# Editing a minibinder against SsrA-binding protein

The target is SsrA-binding protein.

Target sequence: MSGKLLLKNRRATYEYEIFKKFEAGIVLIGAEVKSLRAGSGSFFGSYVKLLSGEAYLLNAQITPYKFADNHDYDPKRTRKLLLHKKELAEIEELSTQKGRALIPLAFVLKDRNIKLEFAVARGKKQHDKRQDLKKKAQARDTAREMKGRW

Starting binder sequence: SDDESIAEFVLQAAYANQPEVIEEVIEELLKYSPEELERLLKKAIEVAEDYPSEKQIPLIRRIFEEALRRKAAQ

Here is the predicted structure of the unmutated complex.
């Protein structure tokens, strides 16, 4: 565990049962490297997808670096993941099992390279999701009512 | 330093294929001697072959050739 944590997907363990973790390189632009080294981004709504024998990180937000030219920058652009051919084959095999998904867990800095930790995981049962959503909805409604008093 | 870490750094830049990313990699490579760069090039090609990298290998070679060219001008 020699990497420095840059950004963690805090919701992953609440939403998924994790089976096996993997570590991938990720194709970034220079401004994104700077933002991630500052821990600036979000995994909300993100996932990993295999397409045509390659892996991609979708919907992950990397915050625009304020000292870069952000004119055409899409913070949620799709990003290619770098995995060994052997790892891609293993992930494809594991992810074809029923109910499994590929879920990003963290960005880490390992030596000079930013890596994405992700996992083969399974969504929690429907009853667990309803209870989790109900708890989140209740907390959100309580927070709104407290703000509304003022 | 870790030859595999540098090889992955170069491969990532080749996939990105953007001038500012490639320039950052070249600046890192300039810290190495010409003999170390030749060794690192061989390692970078070896590492790249374990990835889906057919299109990236020519660019990896050009990155090292440019670093060596700049080295010779120092």
């Amino acid at each position: 565990m020699s990497g420095k944590l840059l950004l963690k997907n805090r919701r992953a363990t609440y939403e998924y049962e994790i089976f096996k973790k993997f570590e991938a390189g990720i194709v970034l632009i220079g401004a994104e490297v700077k933002s991630l080294r500052a821990g600036s981004g979000s995994f909300f709504g993100s996932y990993v997808k295999l397409l045509s024998g390659e892996a991609y990180l979708l919907n992950a937000q990397i915050t625009p670096y304020k000292f870069a030219d952000n004119h055409d920058y899409d913070p949620k652009r799709t990003r290619k993941l770098l995995l060994h051919k052997k790892e891609l084959a293993e992930i494809e095999e594991l992810s074809t099992q029923k109910g499994r998904a590929l879920i990003p867990l963290a960005f880490v800095l390992k030596d000079r390279n930013i890596k994405l930790e992700f996992a083969v995981a399974r969504g929690k049962k429907q009853h667990d999701k309803r209870q989790d959503l109900k708890k989140k909805a209740q907390a959100r409604d309580t927070a709104r009512e407290m703000k509304g008093r003022w | 330093s870790d030859d595999e870490s540098i090889a992955e750094f170069v491969l990532q830049a080749a996939y990105a294929n953007q001038p500012e990313v490639i320039e950052e990699v070249i600046e890192e490579l300039l810290k190495y001697s010409p003999e170390e760069l030749e060794r690192l090039l061989k390692k970078a090609i070896e590492v790249a072959e374990d990835y889906p990298s057919e299109k990236q290998i020519p660019l990896i070679r050009r990155i090292f050739e440019e670093a060596l060219r700049r080295k010779a001008a120092q």

Nothing here is measured in an experiment; all structures and effects on binding are computed predictions.

## The binder's last loop and helix 4

Could changing serine 53 to glycine and leucine 59 to alanine in the binder weaken the interaction?

Prediction: Unlikely; it should strengthen it greatly. Neither loop position 53 nor position 59 in helix 4 holds a steady target contact, before or after. Elsewhere, binder Leu11 now packs against target Leu82, and binder Gln18 and Asp50 gain hydrogen bonds to the target's Gly30 backbone and His84, respectively. The smaller residues may let the binder settle differently, though neither can be credited alone. This mutant becomes the reference, the best design so far, on which further edits are made and judged.

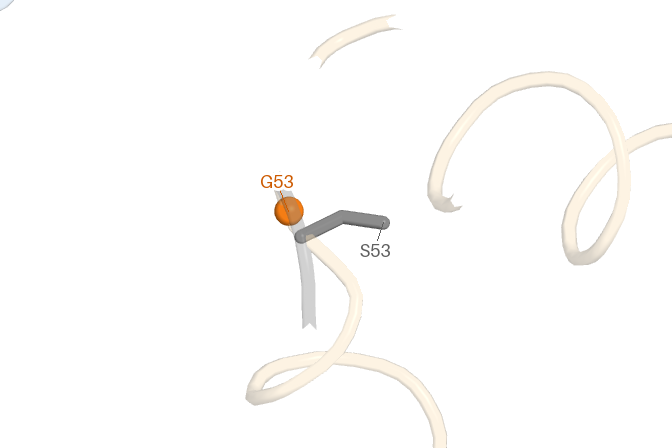
Serine 53 to glycine, with no target residue near enough to draw; close-ups show old side chains in gray, new ones in orange and target residues in blue. Dashes in these pictures mark polar contacts in a single prediction; the discussion ignores those that don't recur across predictions.

## Helices 1 and 2 and their surroundings

Briefly: what do glutamate 4 to tryptophan, alanine 16 to valine and glutamate 24 to aspartate do to binding?

Prediction: They impair it. In helix 1, glancing contacts give way to packing, Trp4 against target His84 and Val16 against target Val27 and Ile29. Position 24 still has no steady partner. Binder Val21 loses its hold on Ile29, so the new packing may displace a better arrangement.

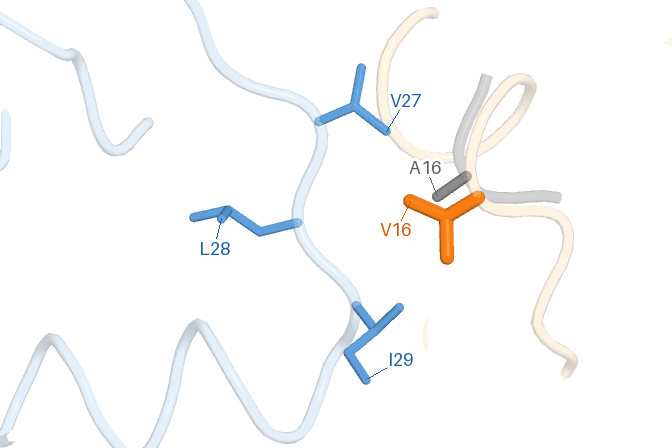
Alanine 16 to valine, beside target Val27, Leu28 and Ile29.

Does the glutamate 8 to arginine mutant represent an improvement in binding?

Prediction: No, a large regression. Glu8 in helix 1 forms a salt bridge with target Lys115, and arginine would plausibly turn that attraction into repulsion. The mutant cannot be placed reliably on the target, so its contacts are unknown.

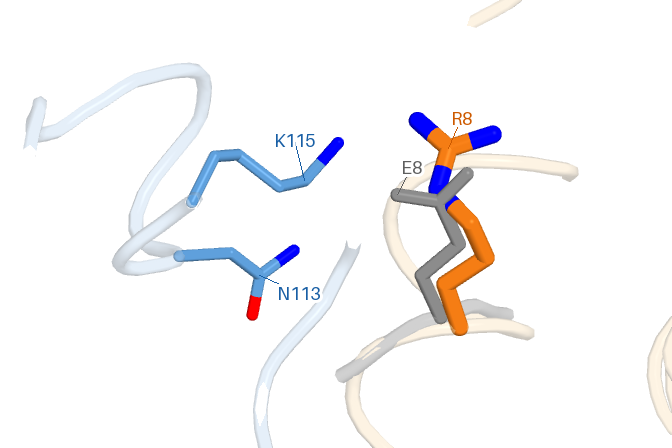
Glutamate 8 to arginine, beside target Asn113 and Lys115.

Is the mutant with tyrosine 15 to aspartate and tyrosine 32 to glutamate worse at binding than the reference?

Prediction: Yes, much worse. Tyr15 in helix 1 lies against target Val27, Lys80 and Leu82. Aspartate keeps the first two and adds a salt bridge to Lys80, but loses Leu82. Loop residue 32 stops brushing target Arg112, and binder Ser5 and Gln18 each lose a hydrogen bond. The charge pair may be a poor substitute for a broad ring, although either edit could be responsible.

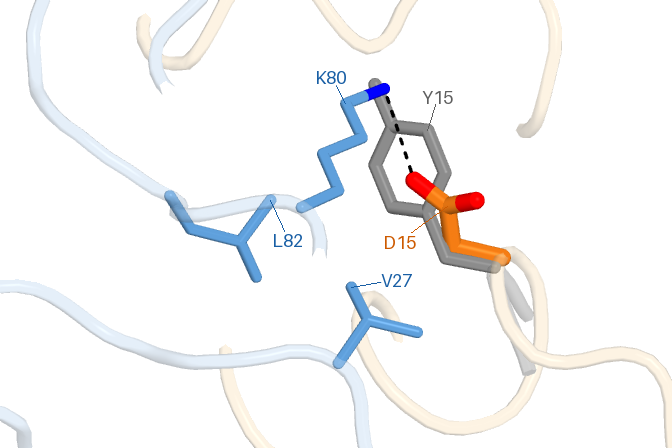
Tyrosine 15 to aspartate, beside target Val27, Lys80 and Leu82.

For binding, is combining glutamate 8 to histidine, valine 21 to threonine and glutamate 24 to aspartate an upgrade or a downgrade?

Prediction: A steep downgrade. His8 only grazes target Asn113 and Lys115, without the salt bridge. In helix 2, the more polar Thr21 loosens valine's packing against target Ile29, while position 24 remains unengaged. Binder Gln18 also loses its bond to target Gly30. Any of these losses could contribute.

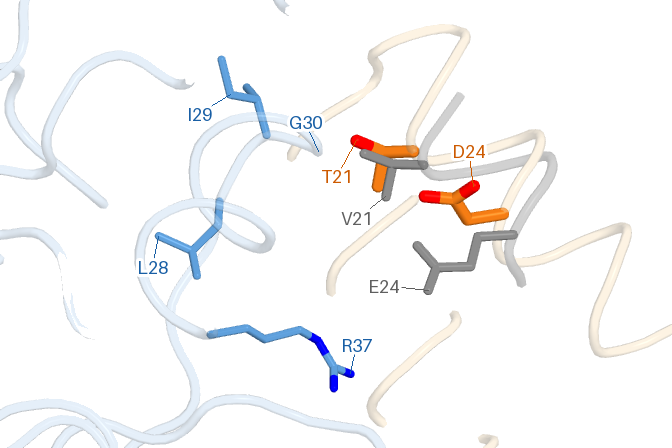
Valine 21 to threonine and glutamate 24 to aspartate, with target Leu28, Ile29, Gly30 and Arg37.

Could valine 25 to alanine weaken the interaction with the target?

Prediction: Unlikely; it should strengthen it. Neither side chain at this helix 2 position engages the target steadily, so the contacts do not explain the gain. Ala25 joins the reference.

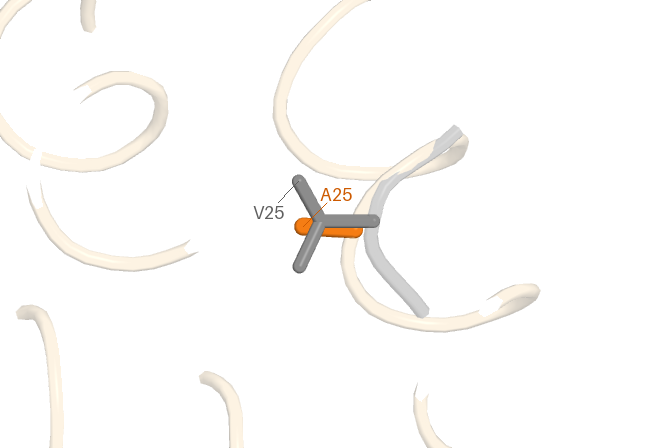
Valine 25 to alanine, with no target residue near enough to draw.

In short, how do glutamate 4 to leucine, glutamate 8 to isoleucine and glutamate 20 to leucine affect binding?

Prediction: They impair it severely. Hydrocarbon side chains cannot keep the salt bridges from Glu8 to target Lys115 and from Glu20 to target Lys34, and position 4 loses its light touch on target His84. Contacts also shift around binder residues 49 to 51. New bonds from binder Gln12 and Asp50 apparently fail to compensate.

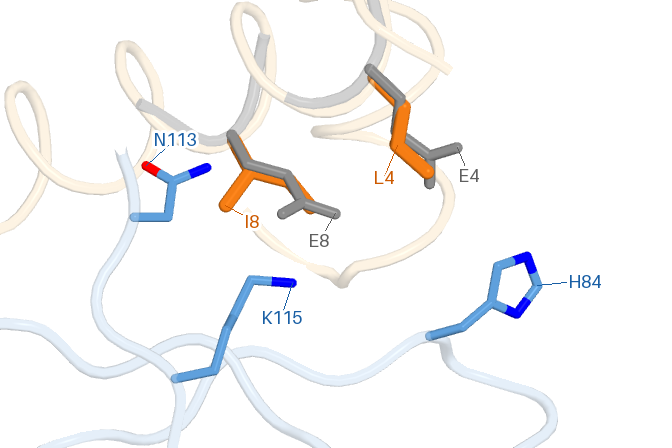
Glutamate 8 to isoleucine and glutamate 4 to leucine, with target His84, Asn113 and Lys115.

Does isoleucine 6 to tryptophan improve binding to the target?

Prediction: No, it is a large regression. Both side chains pack against target Arg112 from helix 1, but the mutant loses the salt bridge between binder Glu28 and that arginine. The bulky ring may disturb this pairing, outweighing a new hydrogen bond from binder Gln12 to the backbone of target Ile26.

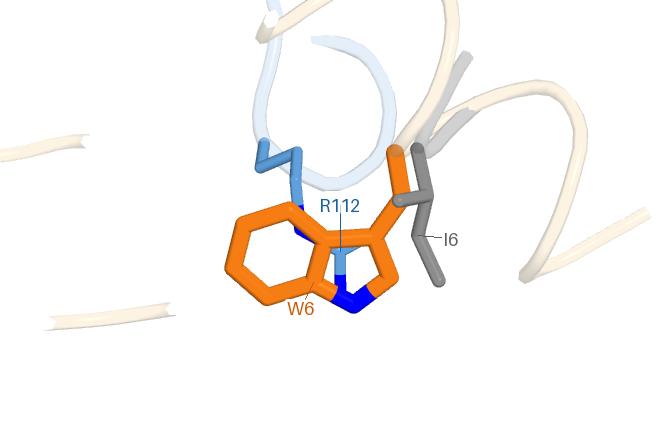
Isoleucine 6 to tryptophan, beside target Arg112.

## Around target His84 and Lys85

Is the aspartate 50 to histidine mutant worse at binding than the reference?

Prediction: Yes, it is worse. Asp50 in helix 3 packs against target His84 and hydrogen-bonds to it. Histidine retains only the backbone-to-backbone bond with target Lys85, and binder Glu20 loses its salt bridge to target Lys34. A compact carboxylate seems the better partner for His84.

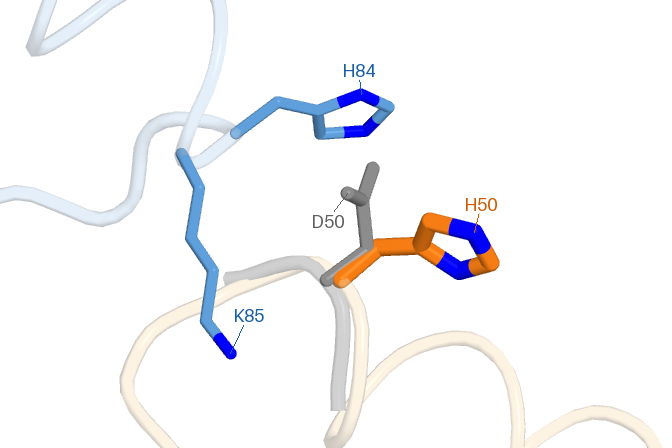
Aspartate 50 to histidine, beside target His84 and Lys85.

Is glutamate 20 to leucine with tyrosine 51 to phenylalanine an upgrade or a downgrade for binding?

Prediction: A downgrade. Phe51 preserves the loop's packing against target Leu82, Leu83 and His84, but lacks the hydroxyl that bonds to His84. Leu20 gives up the salt bridge to target Lys34. Two polar links vanish together, so their costs cannot be separated.

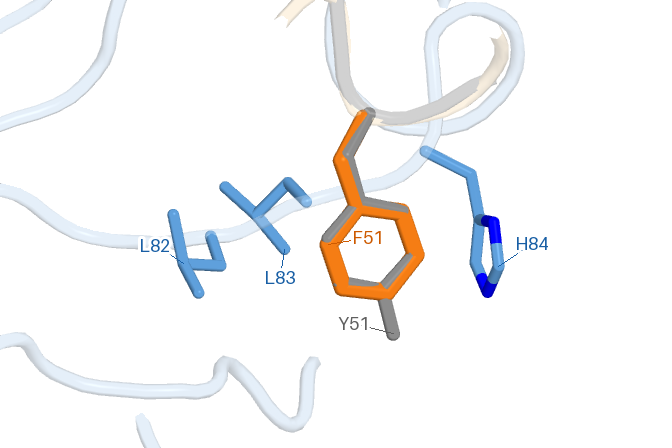
Tyrosine 51 to phenylalanine, beside target Leu82, Leu83 and His84.

Could glutamate 49 to arginine and glycine 53 to leucine weaken the interaction?

Prediction: Yes, they likely weaken it. Arg49 in helix 3 loses the backbone hydrogen bond to target Lys85, while Leu53 adds only faint contact with target Lys80 and Leu82. Binder Leu11 and Tyr15 come away from Leu82, and binder Pro52 from target Leu88. Added positive charge or bulk may shift the binder.

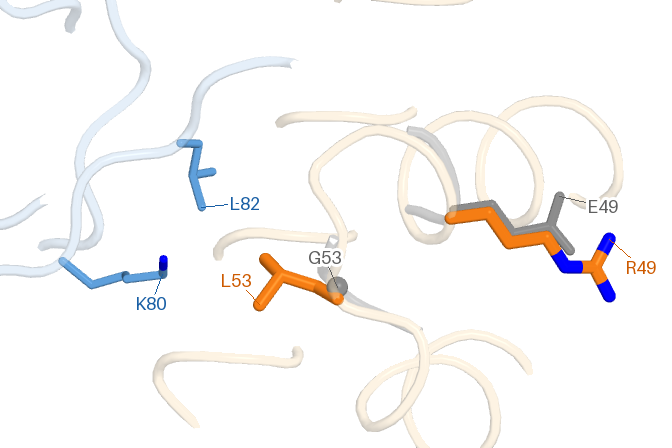
Glutamate 49 to arginine and glycine 53 to leucine, with target Lys80 and Leu82.

## The middle of helix 1

Briefly: what does alanine 7 to glycine mean for binding?

Prediction: Essentially no effect. Neither residue has a lasting target contact, and the methyl group appears dispensable. The reference keeps Ala7.

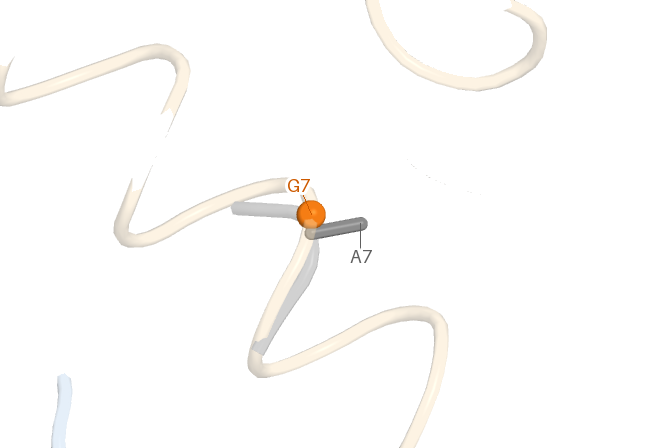
Alanine 7 to glycine, with no target residue near enough to draw.

Do glutamine 12 to alanine, glutamate 24 to aspartate and leucine 68 to lysine together improve binding?

Prediction: Yes, an improvement. Gln12 packs against target Leu82, whereas Ala12 only skims target Ile26, Val27 and Leu82. Positions 24 and 68 have no steady partners in either design. Binder Glu8 now adds packing to its salt bridge with target Lys115. A smaller residue 12 may let the helix sit closer, but no edit is tested alone. All three enter the reference.

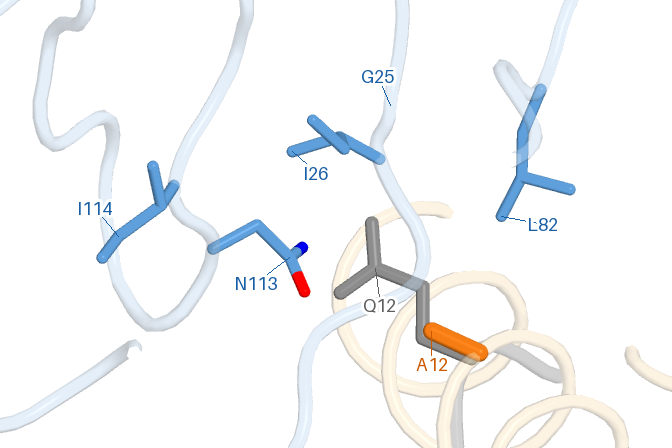
Glutamine 12 to alanine, with target Gly25, Ile26, Leu82, Asn113 and Ile114.

Does the mutant with glutamate 8 to glutamine, alanine 12 to arginine and glutamate 65 to alanine bind worse than the reference?

Prediction: Yes, much worse. Neutral Gln8 offers target Lys115 a hydrogen bond in place of packing and a salt bridge. Arg12 reaches the backbone of target Leu28, and position 65 in helix 4 stays unengaged. Target His84 gains a hydrogen bond from binder Tyr51 but loses one from Glu4. The missing charge at position 8 fits earlier results, though bulk at 12 could also matter.

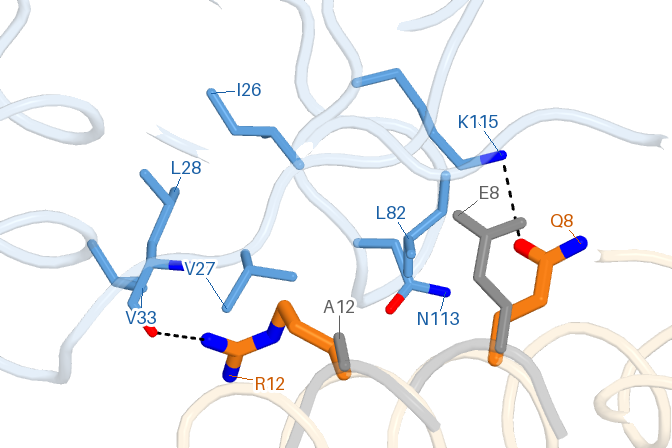
Alanine 12 to arginine and glutamate 8 to glutamine, with target residues including Leu28, Leu82, Asn113 and Lys115.

## The target's loops

For binding, is valine 21 to glutamate an upgrade or a downgrade?

Prediction: A downgrade. Glu21 still rests against target Ile29 and adds a hydrogen bond to the backbone of target Gly30. However, binder Gln18 loses its contacts with both, suggesting that the new side chain displaces a useful neighbor.

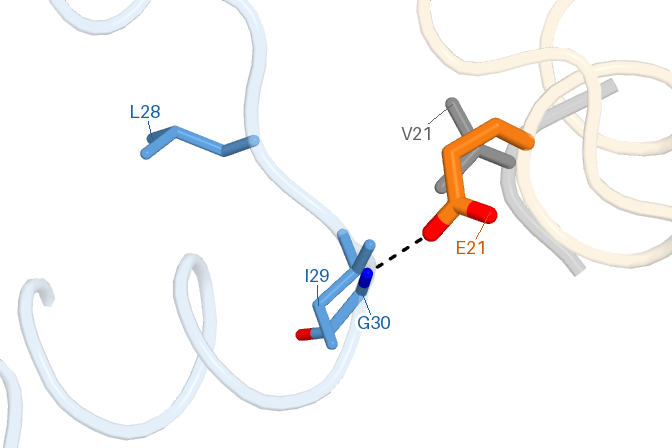
Valine 21 to glutamate, beside target Leu28, Ile29 and Gly30.

Could glutamate 4 to asparagine with isoleucine 6 to tryptophan weaken the interaction?

Prediction: Yes, that is likely. Asn4 drops the hydrogen bond to target His84. Trp6 maintains contact with target Arg112, but binder Glu28 stops packing there, and binder Phe9 leaves target Asn113. Although binder Glu8 gains a bond to the backbone of target Gly25, tryptophan again seems to unsettle its neighbors.

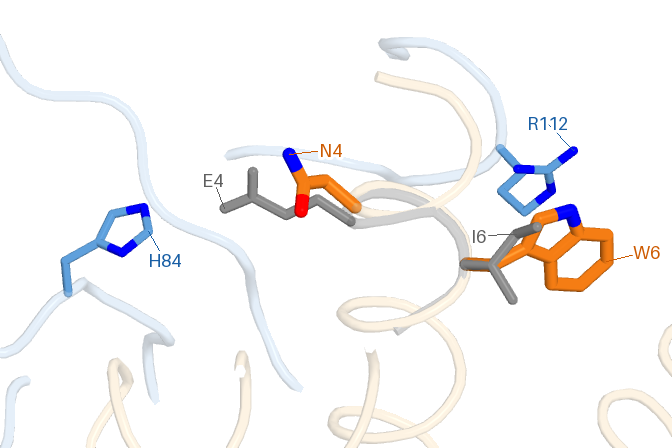
Isoleucine 6 to tryptophan and glutamate 4 to asparagine, with target His84 and Arg112.

Does glutamate 28 to tyrosine represent an improvement in binding?

Prediction: No, a regression. Tyr28 in helix 2 keeps the packing against target Arg112 but cannot form the salt bridge. Binder Asp2, Ser5 and Ile6 also lose contacts with that arginine, so Glu28 may hold it in place for them.

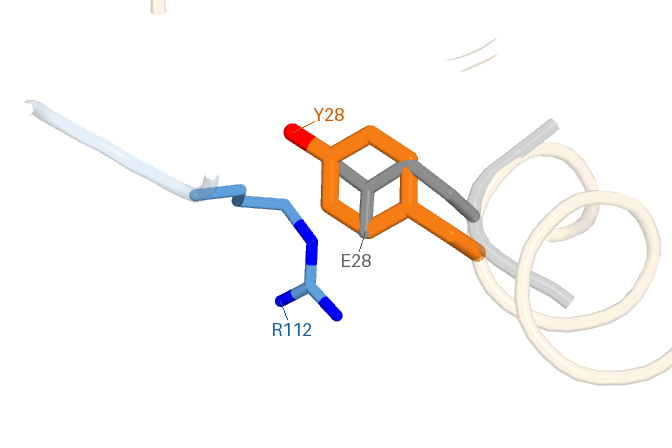
Glutamate 28 to tyrosine, beside target Arg112.

Is the mutant with glutamate 8 to threonine and proline 52 to glutamine worse at binding than the reference?

Prediction: Yes, it is worse. Short, neutral Thr8 loses target Lys115 and merely brushes target Leu82 and Asn113. In the binder's loop, Gln52 keeps proline's contact with target Lys85 but not with Leu88. Either loss could account for the decline.

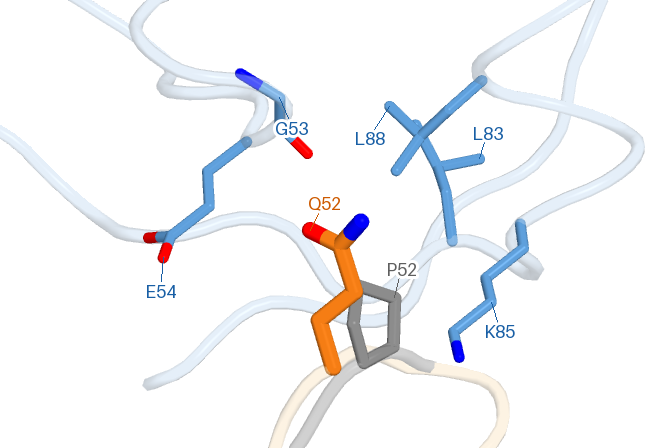
Proline 52 to glutamine, with the target's Gly53, Glu54, Leu83, Lys85 and Leu88.

## The whole interface

The best design carries glutamine 12 to alanine, glutamate 24 to aspartate, valine 25 to alanine, serine 53 to glycine, leucine 59 to alanine and leucine 68 to lysine. It is predicted to bind far better than the start, with a confidently modelled interface.

Final binder sequence: SDDESIAEFVLAAAYANQPEVIEDAIEELLKYSPEELERLLKKAIEVAEDYPGEKQIPAIRRIFEEAKRRKAAQ

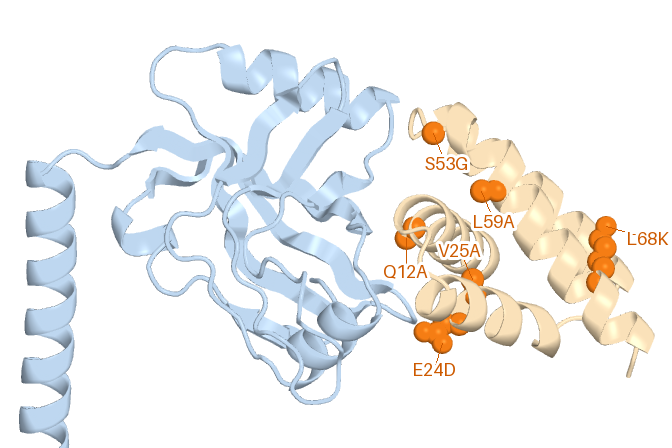
The final complex, with the target pale blue, the binder pale orange and side chains that differ from the start as orange spheres.

The predictions favor acidic binder residues opposite the target's positive charges: Glu8 at Lys115, Asp2 and Glu28 at Arg112, and Glu20 at Lys34. Every mutant that replaces Glu8 fares worse, while the case for Glu20 rests on combined edits.

They also favor keeping the binder's fitted packing: medium-sized Ile6 and aromatic Phe9 at target Arg112, aromatic Tyr15 and Tyr51 with Leu11 around target Leu82, nonpolar Val21 at target Ile29, and Pro52 at target Leu88. Polar binder residues Ser5, Gln18 and Asp50 supply hydrogen bonds to target Asn113, Gly30 and His84, respectively.

Each predicted gain includes a smaller side chain that ends up with little or no target contact, though only Ala25 is tested alone. The predictions argue against removing paired charges, placing tryptophan at position 6, or adding a contact at the expense of those its neighbors already make.